Nanobody design against the anti-sigma F factor antagonist

The target is the anti-sigma F factor antagonist from Sporomusaceae, possibly a single domain of it: MKISTHVRKEYLVIRAEGEFDVHAADEFKQTVDNALETCGARNLALSFKGVTFIDSSGVGAILSRYKRVQQLGGEVVVMNLQPQVARVLELSGLFRLLKVYQSEKQAFEGA

The starting nanobody, numbered sequentially along the chain, is: EVQLVESGGGLVQAGGSLRLSCVASGITGSNDVMAWYRQPPGNERDWVATILDDVTFDADSVKGRFTVSRDNAKNTLYLQMNSLEPEDTATYYCWDLDHQIWGQGTLVTVSS

Here is the predicted structure of the unmutated complex.
């Protein structure tokens, strides 16, 4: 899984592509933790346009980062989900914890 | 083959308690993420709670009343339901993420 980061409106934005499985989970968590420390943002935005697959390891990685961000007083949002990934996150109950947007524009320009 | 079998449903009076079980068999990989759902009569299936390893989260409608747990040695997921209300009447299902399968369900009826 390829991961890139940038900061927008107090959000650390993570763009990812590939398969979010056991091989990607630790890299994702490490990348998020390092970037949060460096950028000073409290909120996390997950832009998963290129993510084609997610399993329990990927869901676990998202949940663990959600809890870390919540401890900082921030929120986690997700966007650009492919249908198969959206279904897994929905059935896992994560949509009750995360805000879901179609795009970065919807997430950041609707205020 | 992988199977989930729910049990523990029945008739209970409002204010009562029940403990549901979901026994997983034939698991050939991870079952780290499991969930409880419920389908009230004539309504859609609705999310109740999720467990990932030892971490749980649940719907606002059951928060403080229902507790999800599991015993990995027995491959069993539990739902402890306390302070039951008539609105909790439903067929309860368990779901496993990595195998994307549902159990057959167990009926809970809460009478006033």
């Amino acid at each position: 899984m390829k991961i890139s980061t940038h900061v927008r409106k107090e959000y650390l934005v993570i763009r990812a592509e590939g398969e979010f499985d056991v091989h990607a989970a630790d890299e994702f968590k490490q990348t998020v933790d390092n970037a949060l420390e460096t950028c000073g943002a409290r909120n996390l935005a997950l832009s998963f346009k290129g993510v084609t697959f997610i399993d329990s390891s990927g869901v676990g990685a998202i949940l663990s980062r959600y809890k870390r961000v919540q401890q900082l007083g921030g929120e986690v949002v997700v966007m650009n989900l492919q249908p198969q990934v959206a279904r897994v996150l929905e059935l896992s109950g994560l949509f009750r914890l995360l805000k879901v947007y179609q795009s970065e524009k919807q997430a950041f320009e609707g205020a | 083959e992988v199977q989930l079998v729910e049990s523990g449903g029945g008739l209970v009076q409002a204010g009562g308690s029940l403990r549901l079980s979901c026994v997983a068999s034939g698991i050939t990989g991870s079952n780290d993420v499991m969930a409880w759902y419920r389908q009230p009569p004539g309504n859609e299936r609705d999310w109740v709670a999720t467990i990932l390893d030892d971490v749980t989260f649940d719907a606002d409608s059951v928060k403080g009343r229902f507790t999800v747990s599991r015993d990995n040695a027995k491959n069993t997921l539990y739902l402890q339901m306390n302070s039951l209300e008539p609105e909790d009447t439903a067929t309860y299902y368990c779901w496993d993420l990595d195998h994307q399968i549902w159990g057959q369900g167990t009926l809970v009826t809460v009478s006033s």

All structures and binding effects here are computed, not measured, and may be mistaken.

The binder's D32, in CDR1, only grazes target S56. Is D32H a downgrade from the starting design, our first baseline?

Prediction: No, a likely upgrade, and it becomes the baseline. H32 also just grazes S56. Binder V33 gains a backbone hydrogen bond to S56 and contact with target V59, while binder S30 loses its bond to S56 and D98 its packing there. The benefit may be indirect, through how CDR1 settles.

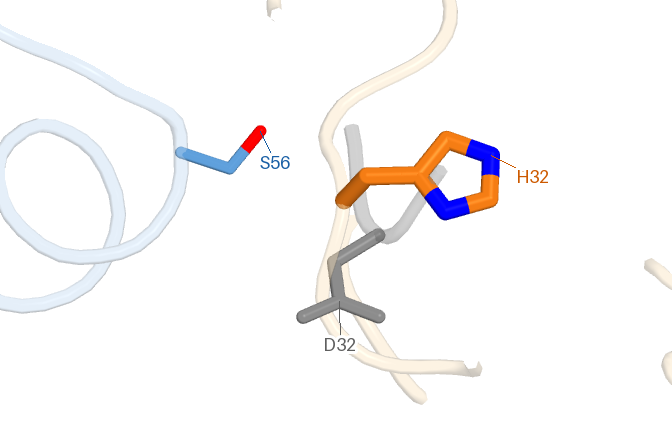
D32H beside target S56, with the old side chain gray, the new one orange and the target blue. Each close-up shows one of several predicted models, with close polar atoms joined by dashes; only those that persist from model to model count as bonds in the text.

In the binder's CDR2, L52 rests on target G60, and D53 has no lasting contact. Would L52F with D53E hurt binding?

Prediction: No, the pair should help, and both replacements are carried forward. F52 covers target S56 as well as G60, while E53 still has no steady partner. Glycine leaves room on a helix surface that a flat ring could fill, although the two replacements cannot be credited separately.

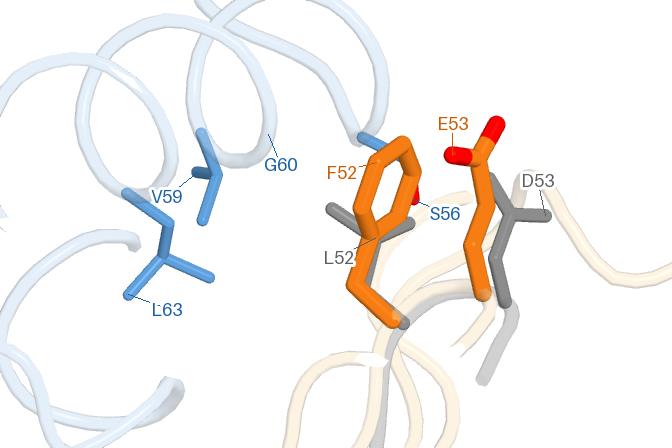
L52F and D53E with target S56, V59, G60 and L63.

Binder V33 lies against target S56 and V59 and bonds to S56 through its backbone, while F52 covers S56 and G60. What is the expected outcome of V33L with F52L?

Prediction: Likely comparable to the baseline, which stays. L33 keeps the backbone bond and meets target V59 and S92, and L52 shifts to V59. The leucines seem to trade one set of nonpolar contacts for another.

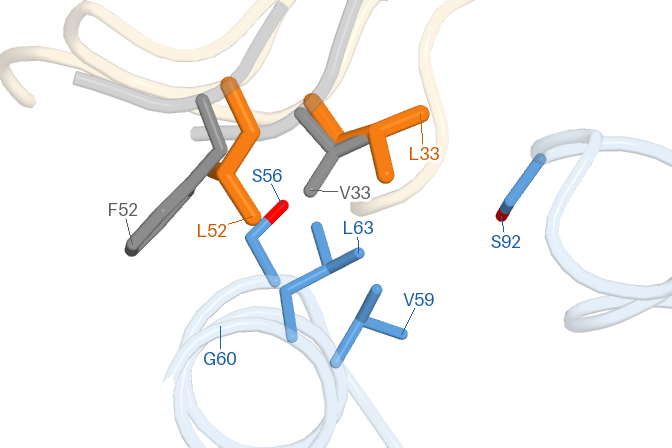
V33L and F52L with target S56, V59, G60, L63 and S92.

In CDR2, binder T50 packs against target S92 and hydrogen-bonds to its backbone, while V55 touches target K67. Does T50Q with V55I improve or worsen binding?

Prediction: It is expected to worsen it greatly. Q50 keeps the bond but not the packing, and I55 moves to target S64. Binder Y37 loses packing on target L91, and F57 leaves target G93 and L94 for Y66, though binder D46 gains a salt bridge to target R96. Glutamine may be too long for this spot, but its effect is not isolated.

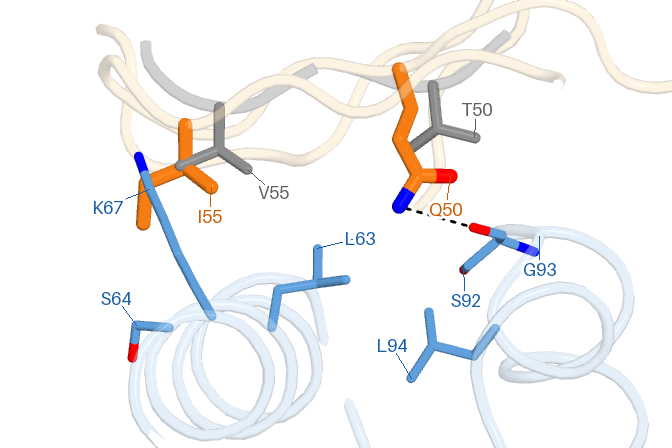
T50Q and V55I with target L63, S64, K67 and S92.

Binder N31, in CDR1, makes only glancing contact with target S56. Does N31S cost anything in binding?

Prediction: No, binding should hold, and the baseline is unchanged. S31 is just as marginal, so there is probably little to gain or lose.

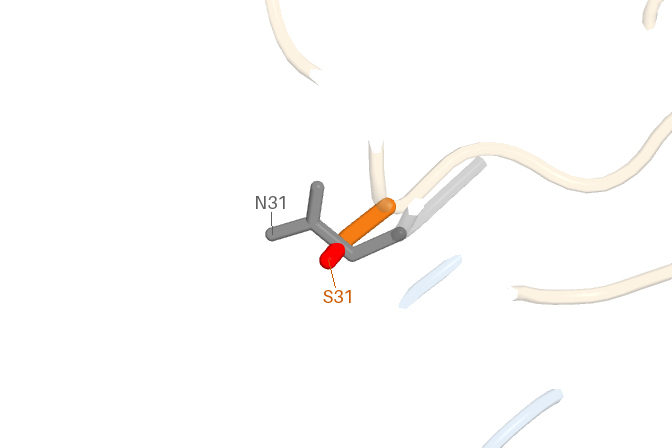
N31S, with no target residue near enough to draw.

Binder V55 leans on target K67. Is the interaction likely to be reinforced by V55L?

Prediction: Yes, likely reinforced, and V55L joins the baseline. L55 lies against target S64. Binder F57 moves from target G93 and L94 to Y66 and K67, and binder D46 forms a salt bridge with target R96. Leucine may seat CDR2 better along the helix. Similar shifts accompany T50Q with V55I, so they alone do not guarantee a gain.

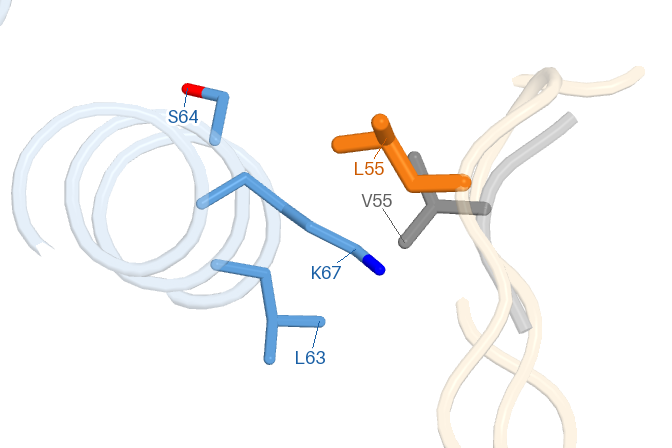
V55L with target L63, S64 and K67.

In the binder's CDR1, T28 has no regular partner and H32 brushes target S56. Should T28I with H32N count as a downgrade?

Prediction: No, essentially a lateral move, so neither is kept. I28 stays out of contact, and N32 hydrogen-bonds to S56. Binder Y37 gains a bond to the backbone of target E90, while D98 loses packing on S56. Added hydrogen bonds may bring little when they merely replace bonds to water.

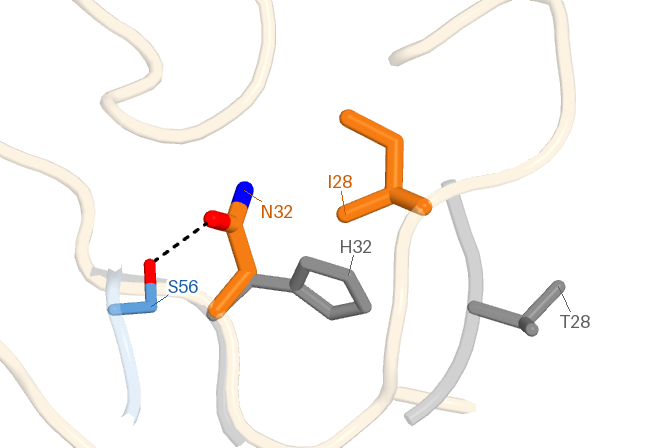
H32N and T28I with target S56.

Binder V33 sits against target S56 and V59, its backbone bonded to S56. Would V33Y hurt how the binder sticks?

Prediction: Yes, it is predicted to hurt badly. Y33 reaches further, adding target L63 and S92 and bonding to the S92 backbone. However, the backbone bond to S56 disappears, and binder W102 leaves target L91. The ring is probably too bulky to let CDR1 sit properly.

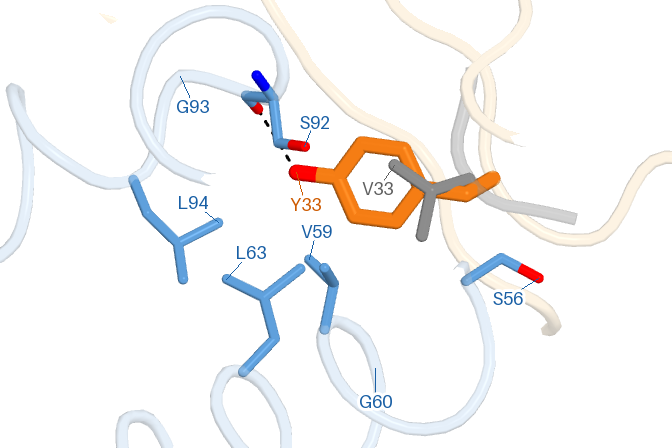
V33Y with target S56, V59, L63 and S92.

Binder T50 bonds to the backbone of target S92, and the binder's L97, in CDR3, nestles among target D55, S56, V59 and V88. What should we expect from T50V with L97Y?

Prediction: Likely severely impaired relative to the baseline. V50 touches S92 but has no hydroxyl to bond with. Y97 keeps leucine's partners and bonds to the backbone of target I54, while binder D98 loses its packing and backbone bond with S56. The missing hydroxyl, crowding by the ring, or both could be responsible.

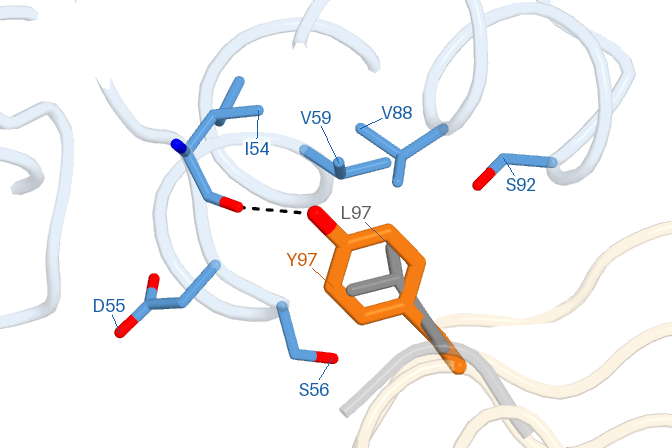
L97Y with target I54, D55, S56, V59 and V88.

Binder F52 covers target S56 and G60, and F57, also in CDR2, contacts target L63, Y66, K67 and L97. Is binding better or worse with F52Q and F57L?

Prediction: Worse, by the modelling. Q52 retains only G60, and L57 only target L63 and L97. A new hydrogen bond from binder N31 to target S57 evidently does not compensate. Less nonpolar coverage of the helix is a plausible cause, with neither replacement singled out.

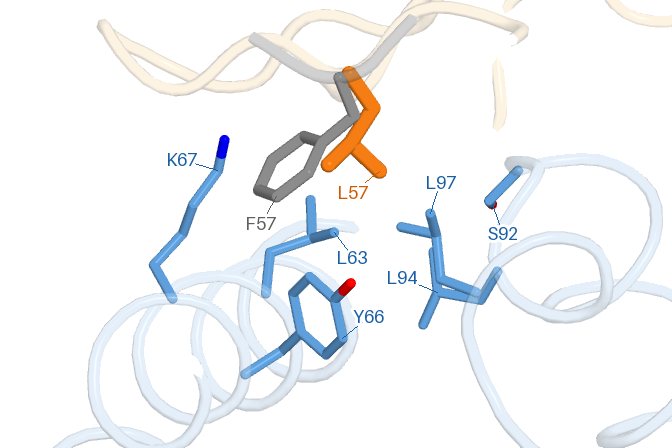
F57L with target L63, Y66, K67 and L97.

Binder V33 offers target S56 a backbone bond and presses its side chain against S56 and V59. Does V33S cost any binding?

Prediction: Yes, a large loss is expected. S33 preserves the bond but loses the packing. The bond alone therefore seems insufficient, and this site appears to need a compact nonpolar group against V59.

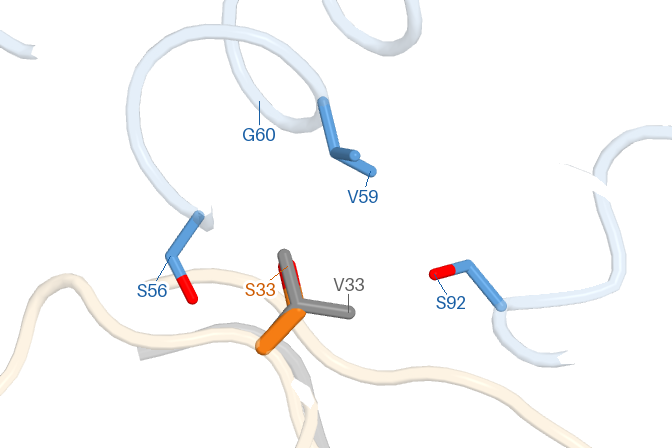
V33S with target S56, V59, G60 and S92.

Binder V33 meets target S56 and V59, and F52 meets S56 and G60. Is V33M with F52L likely to strengthen the interaction?

Prediction: No, it is likely to be greatly undermined. M33 keeps the backbone bond and touches target V59 and S92, while L52 touches only G60. Binder L55 and F57 slip back toward their earlier positions, and the salt bridge from binder D46 to target R96 breaks. F52L is tolerated alongside V33L, which casts suspicion on the longer methionine, but that comparison uses a baseline without V55L.

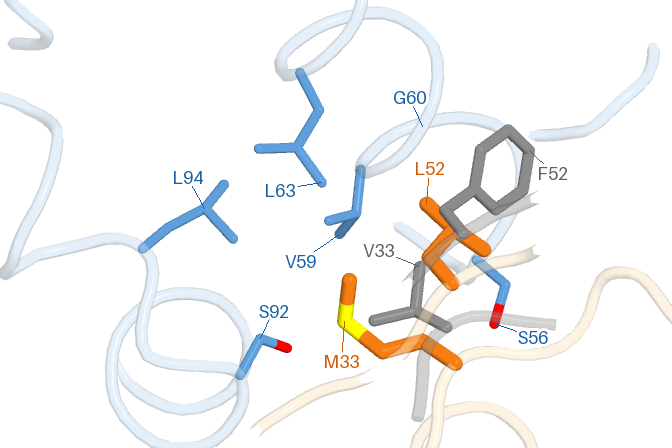
V33M and F52L with target S56, V59, G60, L63 and S92.

Binder F57 spans target L63, Y66, K67 and L97. Is F57V a step down from the baseline?

Prediction: No, probably a sideways step, and it is not adopted. V57 lets go of K67 but keeps the rest, and binder F52 gains contact with target S57. A ring seems unnecessary here. This hints that F52Q matters in the earlier pairing with F57L, though leucine is not tried alone.

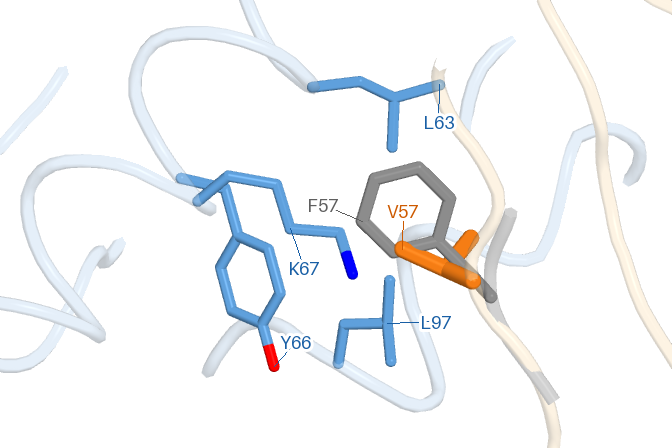
F57V with target L63, Y66, K67 and L97.

Binder N31 skims target S56. Would N31Q hurt binding?

Prediction: No, likely no real effect, so N31 stays. Q31 also only skims S56, and binder Y37 picks up a bond to the backbone of target E90. As with serine, the position appears too peripheral to matter.

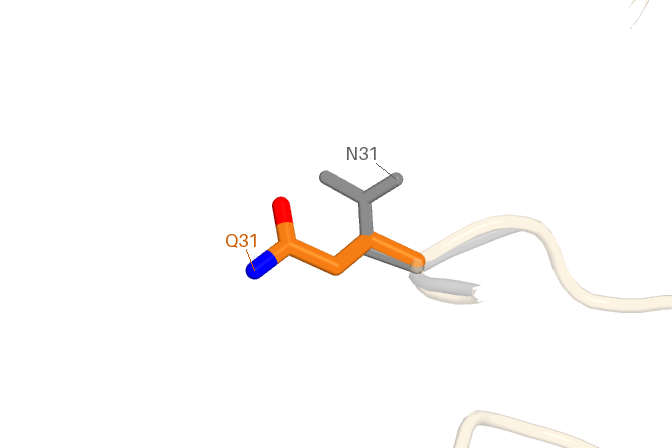
N31Q, with no target residue within drawing range.

In CDR3, binder L97 contacts target D55, S56, V59 and V88. Binder D98 touches S56 and bonds to its side chain and backbone, close to the like charge of D55. What is the outlook for L97N with D98Y?

Prediction: Likely impaired relative to the baseline. N97 hydrogen-bonds to target S56 and S92 but gives up D55, V59 and V88, and Y98 merely rests against S56. Removing the charge repulsion apparently cannot offset the lost nonpolar packing and aspartate bonds, whose shares remain unresolved.

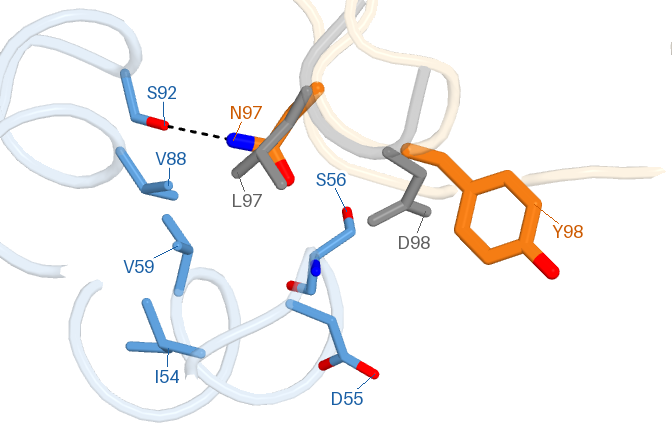
L97N and D98Y with target D55, S56, V59, V88 and S92.

Binder T56, in CDR2, scarcely reaches target K67, while binder L97 fits among target D55, S56, V59 and V88. Does T56N with L97H improve or worsen binding?

Prediction: It should worsen it sharply. N56 remains marginal. H97 keeps D55 and V88 and bonds to S56, but loses V59, and binder D98 no longer packs against S56. A polar ring in a partly nonpolar site is the likelier cause, although T56N cannot be excluded.

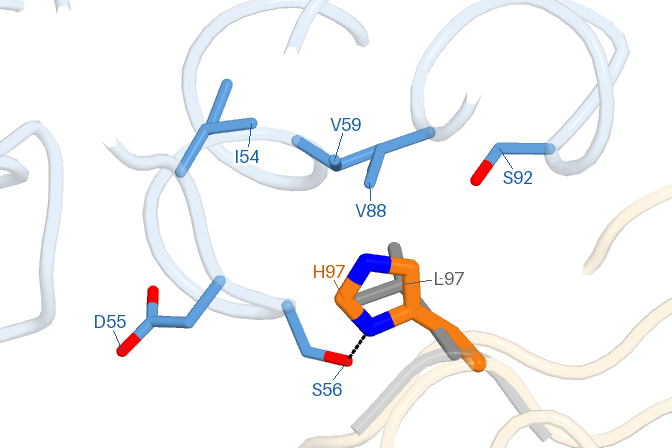
L97H with target D55, S56, V59 and V88.

Binder T50 hydrogen-bonds to the backbone of target S92. Does T50S carry a cost?

Prediction: Yes, some binding is expected to be lost. S50 keeps the bond, but binder F57 slides from target Y66 and K67 toward S92 and G93, and the salt bridge to target R96 disappears. Threonine's methyl group may hold the neighboring residues in place. Together with the glutamine and valine candidates, this suggests that both its shape and its hydroxyl matter.

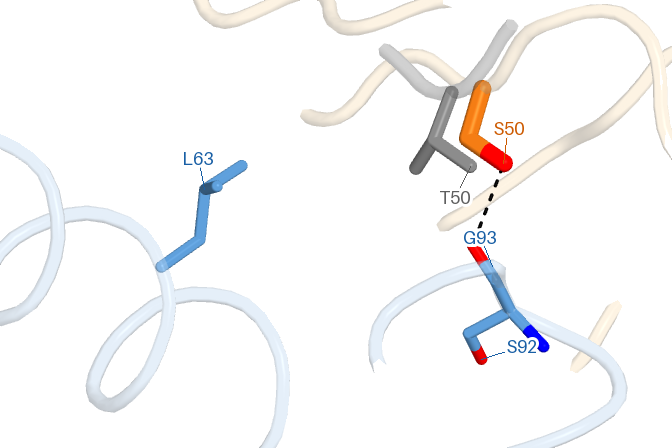
T50S with target L63, S92 and G93.

Binder D98 packs against and bonds to target S56, with the negatively charged target D55 nearby. Is D98G likely to reinforce the interaction?

Prediction: No, it is likely undermined. G98 has no steady contact, binder L97 loses target D55, and binder W102 loses target L91. The bonds to S56 seem to outweigh the repulsion, and glycine may also loosen CDR3.

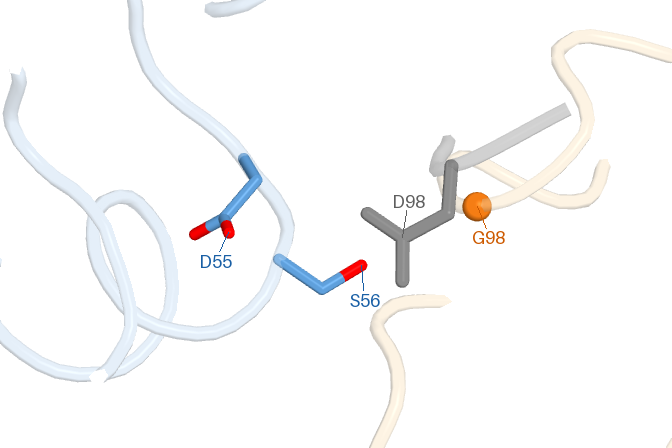
D98G with target D55 and S56.

Binder F57 lies across target L63, Y66, K67 and L97. Should F57Y be considered a downgrade?

Prediction: No, it looks about level, and the baseline stands. Y57 adds a hydrogen bond to the backbone of L63 and drops K67. Like valine, it retains target L63, Y66 and L97, which may be all this position needs.

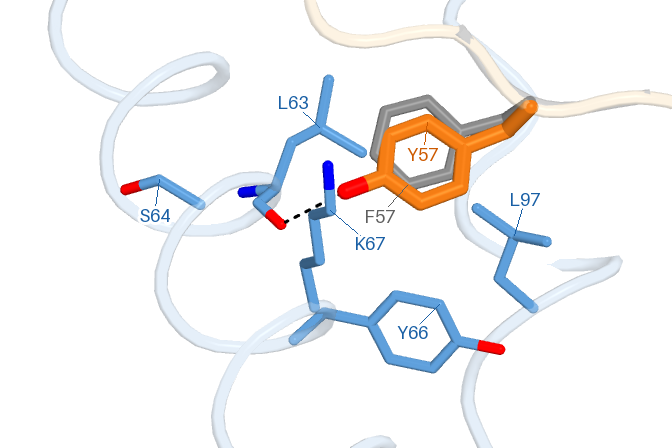
F57Y with target L63, S64, Y66, K67 and L97.

The best design overall carries D32H, L52F, D53E and V55L. It is predicted to bind far better than the start, with a confidently modelled interface: EVQLVESGGGLVQAGGSLRLSCVASGITGSNHVMAWYRQPPGNERDWVATIFEDLTFDADSVKGRFTVSRDNAKNTLYLQMNSLEPEDTATYYCWDLDHQIWGQGTLVTVSS

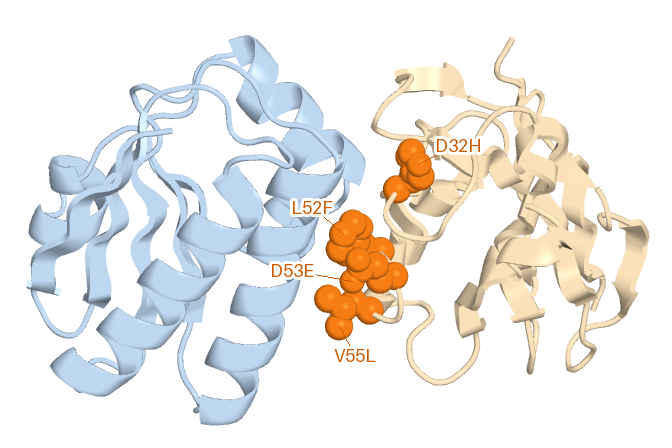
The final complex, with the target pale blue, the binder pale orange and the side chains that differ from the start as orange spheres.

Around target S56, V59 and V88, the predictions favor close nonpolar packing backed by hydrogen bonds. That means valine at binder position 33, leucine at 97 and aspartate at 98, despite the nearby target D55. Leucine at 33 is tolerated in one pairing, but candidates with serine, tyrosine or methionine there fare much worse. Candidates replacing binder L97 with polar or aromatic residues all fall behind, though each carries another replacement too.

In CDR2, the predictions favor threonine at 50 against the backbone of target S92, a nonpolar residue such as phenylalanine at 52 over target G60, and leucine at 55 against target S64. Position 57 accepts phenylalanine, tyrosine or valine against target L63, Y66 and L97, and binder position 31 is also forgiving. The unchanged binder residues Y37, W95 and W102 surround target L91, while W47 and D46 engage target R96, though none of these is tested by replacement. Above all, the predictions argue against giving up a snug fit just to add a hydrogen bond or remove a like charge.